Student: How does a small binder grip a surface that mixes aromatic rings, a strand edge and many positive side chains? The target is a WYL domain-containing protein from Dorea.

Target sequence: MFQKVKEAIISHKMLCIVYVNTRGEVIERVICPLKMVYKAKSWYIKAFCMNKSDFRIFKLTRIIQVRIMEKFFNPMEFPQEEKKEIKANCENIILRFPQEMAYRIYDEFEVDEINQDDNGDFIISATMPIDEWLIGYLLSFGSKVCIIEPKYLKKIVYNEAKKICEQNKP

Starting binder, a 78-residue minibinder: GEEFRFKNPREFERYLEELVEAMNRGGPDSERYLRRFLRAIDAYLANPPSVEVDLFARDGKLAVRLKPYDPRRRRREE

Here is the predicted structure of the unmutated complex.
């Protein structure tokens, strides 16, 4: 599957895909694949969807079947959001991690974002969008992360953890 | 493992660029380089990273680029 999508991107050929959407429905789409993106442990296809006449993102693992079509498409760019809008959604966050988290900290943050206190704890200062991805990312550290700023983010993560505890009561 | 340990995302990006260049040269080893490319990504980005990997066409050849994570693109997911 990966090879077929890669070949279609290089050759500018359309794909016919059988896809499972977020509602669990099996749908058929004709797409113009523009690029592949790896994020959050998953591959995605950024494409123009002929059926929707709009740009869409397809998760590779949700594609049941793919067929390269003999029909070509003209190069086009997947839309980007405005930088001003991006900056408006981003905030500086401050996190504390114990020294034992070094294996993730040095892999996941830039050198200028990483500081250490006298105890060897990491103090991370990073500018990031505050969204559902960030909440899931922070929860992936389990009890090893402490959110210092912003305080409202700390409250959001606390409430999610509380919901997790309630749903998993023995 | 140690096979895919990099100091920073830039060193990782250079490594991926070399694999993509090898894939673009073609020949019988192209599939082997693709498998190594996919393994390197899985190993390096095993924990939720602050970067995304873009794989796209440039001048009829495969190209790769790392960029900061951008959740706005997720709004168009099917």
């Amino acid at each position: 599957m990966f090879q077929k999508v890669k070949e279609a991107i290089i050759s500018h050929k359309m794909l016919c895909i059988v896809y499972v959407n977020t509602r669990g429905e099996v749908i058929e789409r004709v797409i113009c694949p523009l690029k592949m993106v790896y994020k959050a442990k998953s591959w995605y296809i950024k494409a123009f969807c002929m059926n929707k006449s709009d740009f869409r993102i397809f998760k590779l693992t949700r594609i049941i079947q793919v067929r390269i079509m003999e029909k070509f498409f003209n190069p086009m760019e997947f839309p980007q959001e405005e930088k001003k809008e991006i900056k408006a959604n981003c905030e500086n966050i401050i996190l504390r991690f114990p020294q034992e988290m070094a294996y993730r900290i040095y892999d996941e943050f830039e050198v200028d974002e990483i500081n250490q206190d006298d105890n060897g704890d990491f103090i991370i200062s990073a500018t990031m969008p505050i969204d559902e991805w960030l909440i899931g990312y922070l929860l992936s550290f389990g009890s090893k992360v402490c959110i210092i700023e912003p305080k409202y983010l700390k409250k959001i993560v606390y409430n999610e953890a509380k919901k997790i505890c309630e749903q998993n009561k023995p | 493992g140690e096979e895919f340990r990099f100091k920073n995302p830039r060193e990782f990006e250079r490594y991926l660029e070399e694999l993509v260049e090898a894939m673009n040269r073609g020949g019988p080893d192209s599939e082997r380089y693709l498998r190594r490319f996919l393994r390197a990504i899985d190993a390096y980005l095993a924990n939720p990273p602050s970067v995304e990997v873009d794989l796209f066409a440039r001048d009829g050849k495969l190209a790769v680029r790392l960029k900061p994570y951008d959740p706005r693109r997720r709004r168009r997911e099917e």

Tutor: It has to cover greasy patches and pair backbone groups while accommodating those charges. The structures and binding effects we discuss may be plausible, but all are computed rather than measured.

Student: In the binder's loops, Ser50 grazes target Glu108, while Glu78 forms salt bridges with target Arg29 and Arg56 and touches Tyr19, Ile57 and Phe58. How does binding shift, if at all, with S50E/E78Q?

Tutor: It is predicted to shift downward. Neither new residue holds the target, the binder repositions, and its Arg76 loses backbone pairing with target Ile57. Releasing the tail may contribute, but the changes aren't separated.

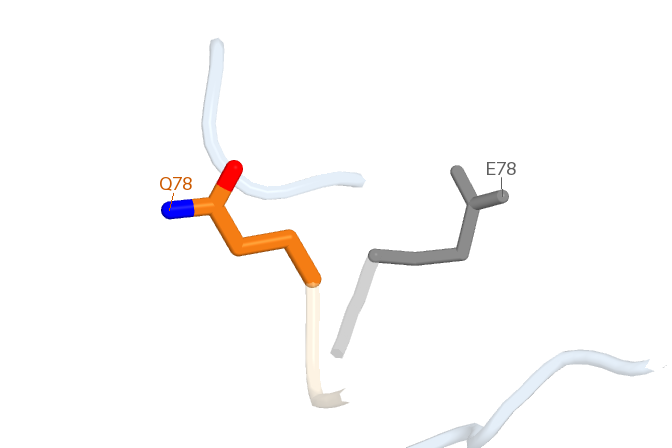
E78Q, with the old binder laid onto the new pose, shows the old side chain in gray and the new in orange; target residues, blue in close-ups, are too distant to appear. Throughout, dashed lines are the polar contacts of just the one model drawn; the text goes by what most predictions agree on, which may be fewer bonds.

Student: Binder Leu55, in the first strand, touches target Phe2 and pairs backbones with Met36. Binder Arg72 reaches target Glu81 and Ile86. Is binding lost with L55W/R72K?

Tutor: Yes, predicted binding declines steeply, and no reliable arrangement emerges. Lysine keeps the charge, so I suspect the bulky tryptophan disrupts strand pairing.

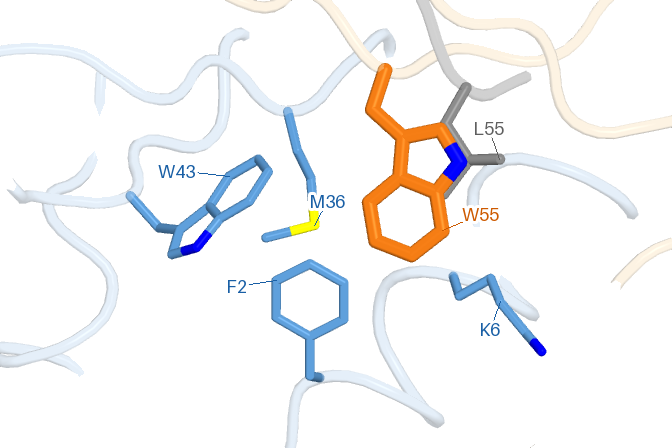
L55W with target Phe2, Lys6, Met36 and Trp43.

Student: Binder Ala46 hydrogen-bonds through its backbone to target Lys41, and binder Pro71 skims target Pro129 and Asp131. Is A46Y/P71T bad news?

Tutor: Neither good nor bad, as modelled. Tyr46 keeps that bond, which needs no particular side chain, and leans on Lys41. Thr71 only brushes target Lys39. The starting design remains the current lead.

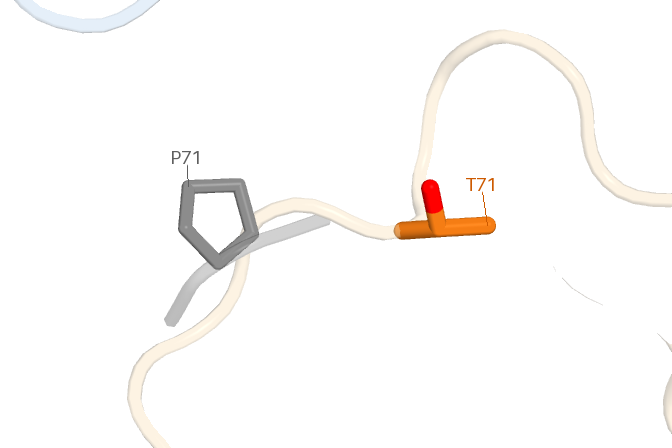
P71T, with the old binder laid onto the new pose and no target residue near enough to draw.

Student: Binder Lys67 sits near the like charges of target Lys35 and Lys46, and Glu78 has its arginine partners. Does K67Y/E78A impair binding?

Tutor: No, predicted binding is left intact. The binder resettles with Tyr67 free of the target and Ala78 against target Tyr19 and Phe58. Reduced repulsion may offset the missing salt bridges, which evidently aren't indispensable here.

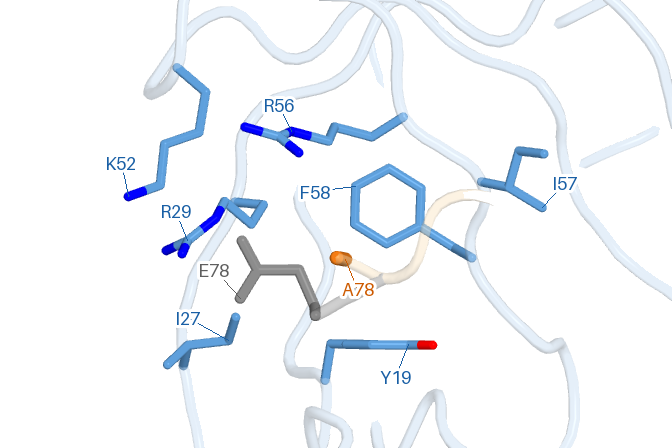
E78A with target residues including Tyr19, Arg29, Arg56 and Phe58.

Student: Binder Glu52 rests against target Lys39, and Lys67 still faces the target lysines. Which way does E52N/K67R move binding?

Tutor: Neither way, in the prediction. Asn52 keeps the Lys39 contact and Arg67 has no lasting partner. Position 52 appears not to require an acid.

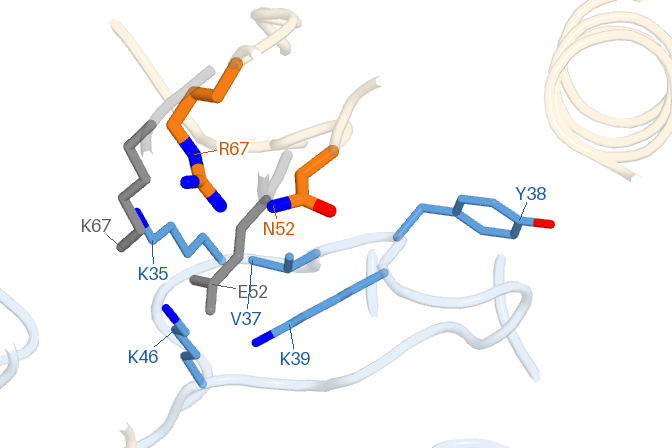
E52N/K67R with target Lys35, Val37, Tyr38, Lys39 and Lys46.

Student: Is binding lost with S50Q/E52Y/E78S? Those binder positions lie by target Glu108, Lys39 and the arginine pair, respectively.

Tutor: Yes, computed binding declines. Tyr52 still meets Lys39, but Gln50 and Ser78 are detached, and the displaced binder again loses its backbone pairing with target Ile57. Both weaker variants at position 78 lose tail contacts that alanine partly keeps, though both also alter Ser50.

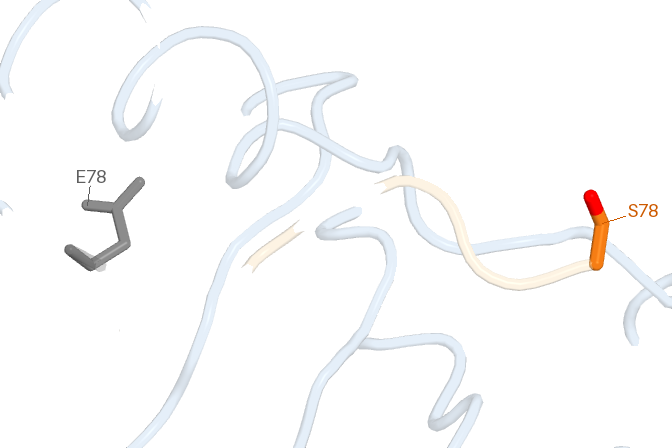
E78S, with the old binder laid onto the new pose and no target residue within drawing range.

Student: Binder Leu34, on the second helix, covers target Phe2 and Gln3, while binder Asn47 touches target Arg104. Is L34S/N47E bad news?

Tutor: The expected effect is neither good nor bad. Ser34 hydrogen-bonds to Gln3, and Glu47 grazes target Lys41. Binder Phe37 now reaches Phe2, perhaps compensating for the leucine.

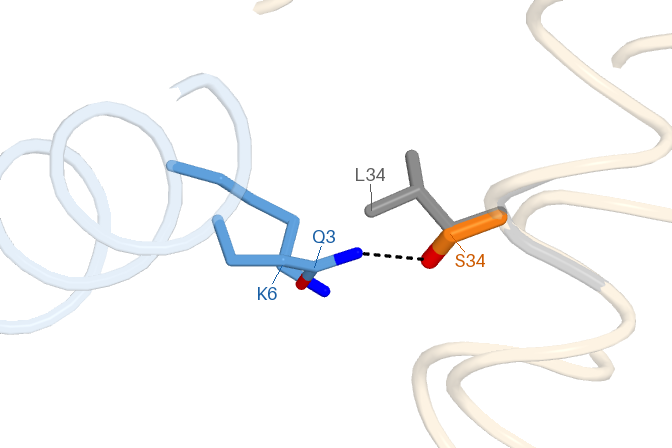
L34S, with the old binder laid onto the new pose, beside target Gln3 and Lys6.

Student: Binder Ser30, on that helix, has no regular partner. Glu52 touches target Lys39, and Lys67 lies near target Lys35 and Lys46. Does S30E/E52Q/K67L impair binding?

Tutor: No, it improves predicted binding and becomes the current lead. In an adjusted pose, Glu30 forms a salt bridge with target Lys6, Gln52 meets target Val37, and Leu67 stays clear. Better charge matching is plausible, although earlier Lys67 replacements came without a gain.

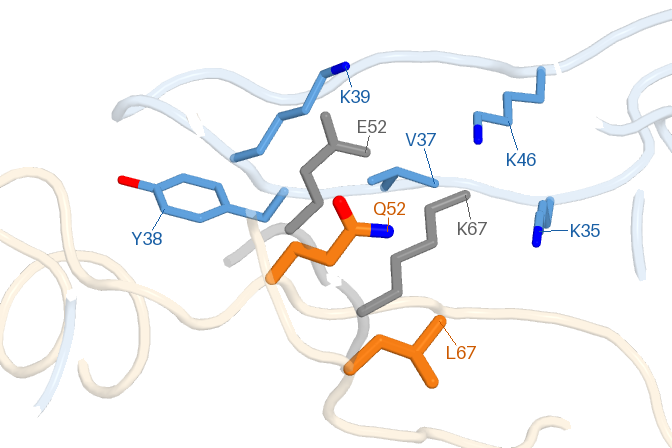
E52Q/K67L with target Lys35, Val37, Tyr38, Lys39 and Lys46.

Student: Binder Glu30 now pairs with target Lys6, and Leu55 adjoins target Phe2 and Met36. How does binding shift with E30R/L55N?

Tutor: Sharply downward in the model, with no trustworthy placement for the binder. Arginine could repel Lys6, while asparagine would put a polar group in a greasy site. Either could be responsible.

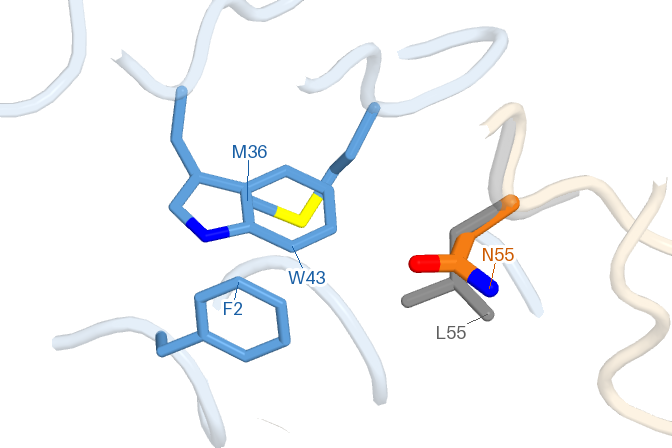
L55N, laid onto the earlier design's pose, with target Phe2, Met36 and Trp43.

Student: Binder Asp54 forms a salt bridge with target Lys35, and binder Phe56 lightly touches target Ile9, Leu34 and Lys35. Is binding lost with D54K/F56L?

Tutor: Yes, a large decline is predicted. The binder moves, and Lys54 touches target Val37 but faces Lys35. Leu56 keeps the same faint contacts, so turning attraction into repulsion is the likelier cause.

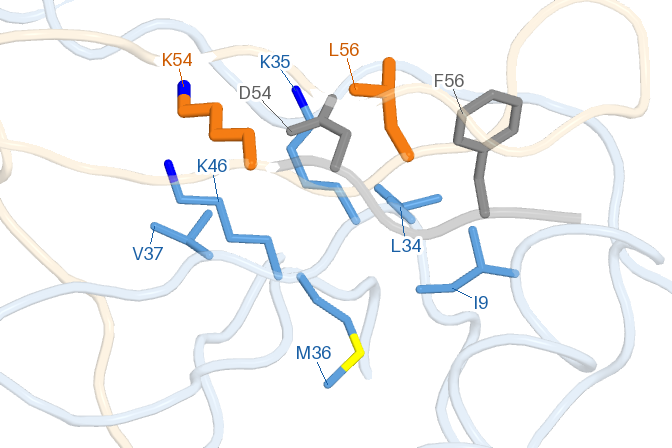
D54K/F56L with target residues including Ile9, Leu34, Lys35 and Val37.

Student: In the binder's tail, Arg75 lies against target Glu81, and Glu77 pairs with target Arg62. Is R75N/E77P bad news?

Tutor: No, the prediction is good news, and this becomes the current lead. The pose adjusts, bringing both new residues against target Tyr44 and Pro77 against Ile57. Binder Arg73 and Glu78 gain backbone hydrogen bonds to target Lys39 and Tyr19, respectively. Proline may stiffen the tail while offering a nonpolar ring.

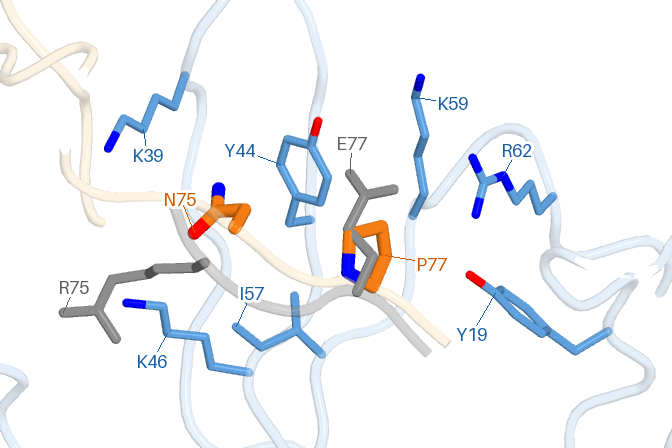
R75N/E77P, with the old binder laid onto the new pose, near target Tyr44, Ile57 and Arg62.

Student: Binder Val51 has no consistent contact, Asp54 pairs with target Lys35, and Asn75 touches target Tyr44. Does V51L/D54E/N75T impair binding?

Tutor: No, modelled binding improves, and the current lead takes all three changes. Leu51 brushes target Tyr38. Glu54 keeps the salt bridge and lies along Lys35. Thr75 hydrogen-bonds to target Lys39 and touches Tyr44 and Ile57. Combining polar bonds with carbon contact probably helps, though no change is isolated.

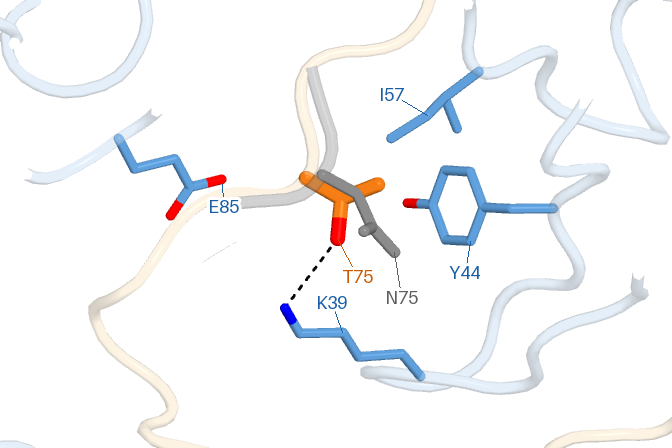
N75T, with the old binder laid onto the new pose, among target Lys39, Tyr44, Ile57 and Glu85.

Student: Binder Val53 pairs backbones with target Tyr38, and Glu30 holds target Lys6. Where does E30L/V53F send binding?

Tutor: Far downward, by prediction. Leu30 touches target Gln3 but gives up the salt bridge. Phe53 keeps the pairing and presses against target Tyr38 and Trp43, while binder Phe37, Leu38 and Ile41 lose aromatic contacts. The added ring may push the helix aside.

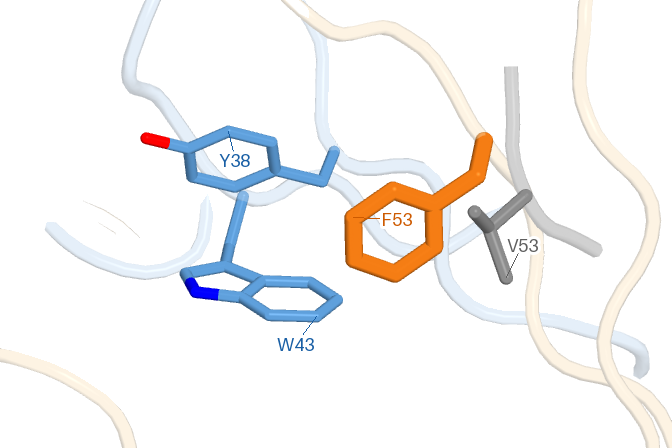
V53F with target Tyr38 and Trp43.

Student: Binder Asp42 hydrogen-bonds to target Tyr38, Phe56 skims the area around target Lys35, and Arg74 lies on target Trp133. Is binding lost with D42G/F56V/R74L?

Tutor: No, it's predicted to be preserved, and the current lead stays. Gly42 scarcely reaches Tyr38, Val56 meets Lys35, and Leu74 retains Trp133. That hydrogen bond seems dispensable, and the tryptophan may chiefly need nearby carbon atoms.

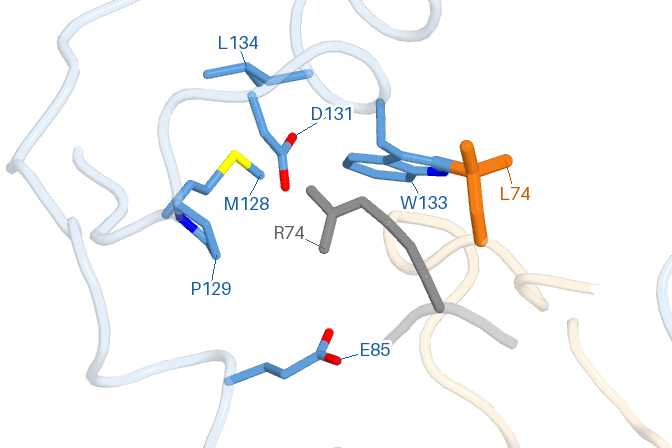
R74L with target residues including Met128, Pro129 and Trp133.

Student: Binder Ala57 touches target Ile9, and Arg65, on the second strand, sits near target Lys35. Is A57G/R65V bad news?

Tutor: No, it's good news for computed binding, and both changes join the current lead. Gly57 only grazes Ile9, and Val65 is out of contact. Binder Glu54 gains target Val37, and Glu30 hydrogen-bonds to target Gln3. Removing repulsion is a reasonable explanation, though glycine may contribute.

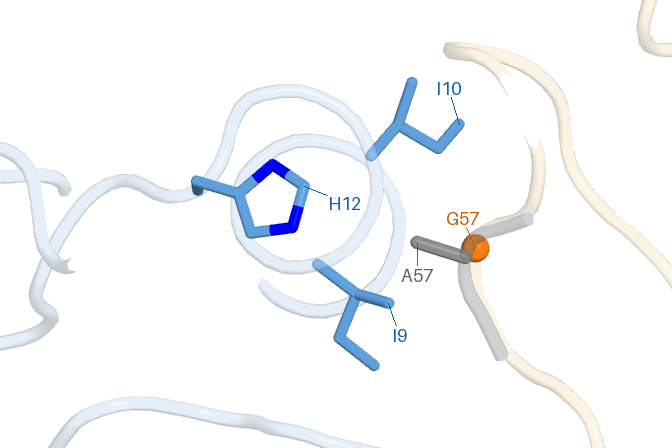
A57G with target Ile9, Ile10 and His12.

Student: Binder Lys7 and Glu13 don't engage the target, while Leu34 covers target Phe2 and Gln3. Does K7R/E13R/L34T impair binding?

Tutor: Yes, predicted binding is impaired. Both arginines stay unengaged. Thr34 touches Phe2 and hydrogen-bonds to Gln3, while binder Glu30 loses its bond to Gln3. Since a variant with serine here held level, polarity alone doesn't explain it. The added positive charge might matter.

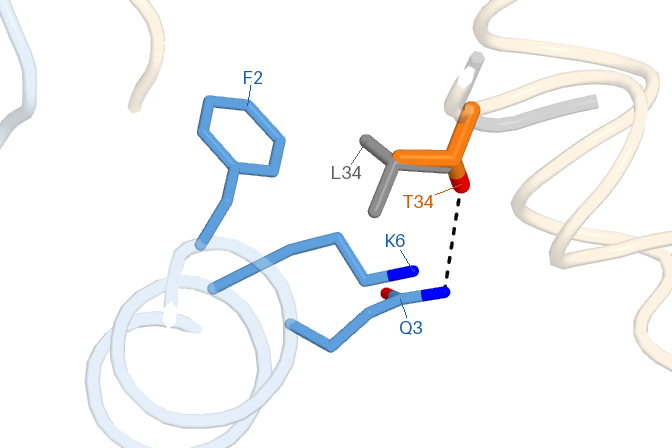
L34T with target Phe2, Gln3 and Lys6.

Student: Binder Leu38 spans target Phe2 and Trp43, Arg74 lies on target Trp133, and Arg76 brushes target Ile57. How does binding shift with L38I/R74Y/R76F?

Tutor: It is expected to fall a long way. Tyr74 retains Trp133 and Phe76 meets target Asp131, but Ile38 keeps only Phe2. Isoleucine branches closer to the backbone and may fit Trp43 poorly, though the tail changes could share the blame.

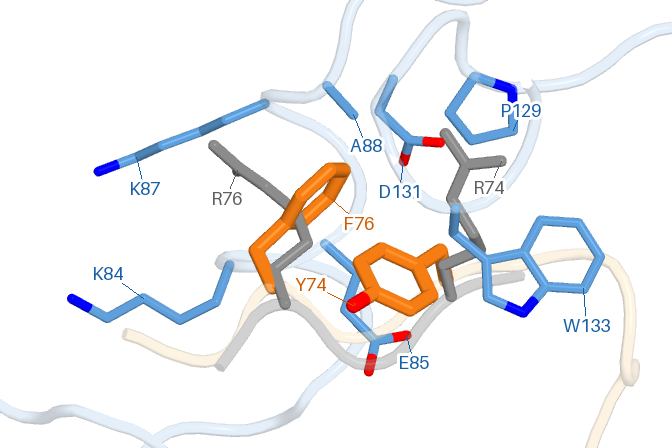
R74Y/R76F with target residues including Pro129, Asp131 and Trp133.

Student: Binder Ile41 touches target Tyr38 and Trp43, Asp42 bonds to Tyr38, and Ser50 is free. Is binding lost with I41V/D42A/S50N?

Tutor: No, the model preserves it, without a gain. Val41 reaches both rings, Ala42 just brushes Tyr38, and Asn50 hydrogen-bonds to the backbone of target Asp107. Trimming seems tolerable when the aromatic contacts survive.

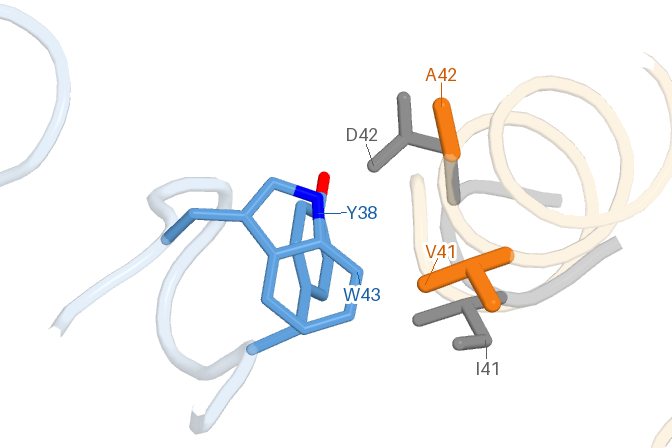
I41V/D42A with target Tyr38 and Trp43.

Student: Which design comes out best overall?

Tutor: The one carrying S30E/V51L/E52Q/D54E/A57G/R65V/K67L/R75T/E77P. Its predicted binding is far better than the start's, with a confidently modelled interface.

Final sequence: GEEFRFKNPREFERYLEELVEAMNRGGPDEERYLRRFLRAIDAYLANPPSLQVELFGRDGKLAVVLLPYDPRRRTRPE

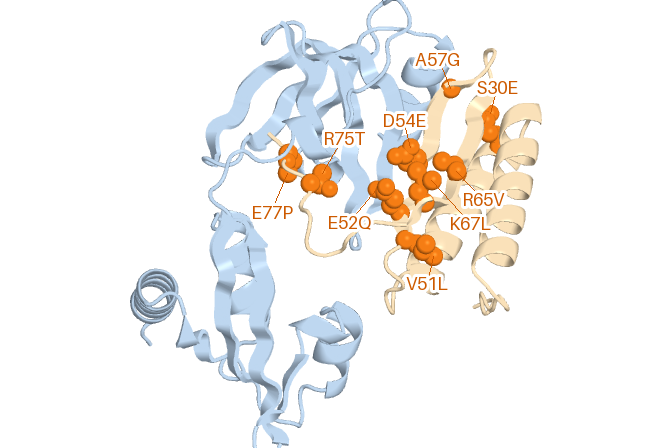
The final complex, with the target pale blue, the binder pale orange, and side chains differing from the start as orange spheres.

Student: So what does this target want from a binder?

Tutor: The predictions favor a nonpolar helix face, with binder Leu34, Phe37, Leu38, Ile41 and Leu45 covering target Phe2, Tyr38 and Trp43. Beside it, binder Val53 and Leu55 pair backbones with target Tyr38 and Met36, and binder Leu62 meets target Lys6 and Ile10.

They favor acids at binder positions 30 and 54, facing target Lys6 and Lys35, and neutral residues at 65 and 67. In the tail, they favor compact Thr75 and Pro77 against target Tyr44 and Ile57, with Glu78 reaching target Arg29 and Arg56. Binder positions 42, 52 and 56 look more forgiving.

Because the changes come in groups, individual lessons remain inferences. The predictions argue against positive charges facing the target's lysines, large rings at binder 53 or 55, a polar residue at 55, and changes that loosen the tail or pull Leu38 away from target Trp43.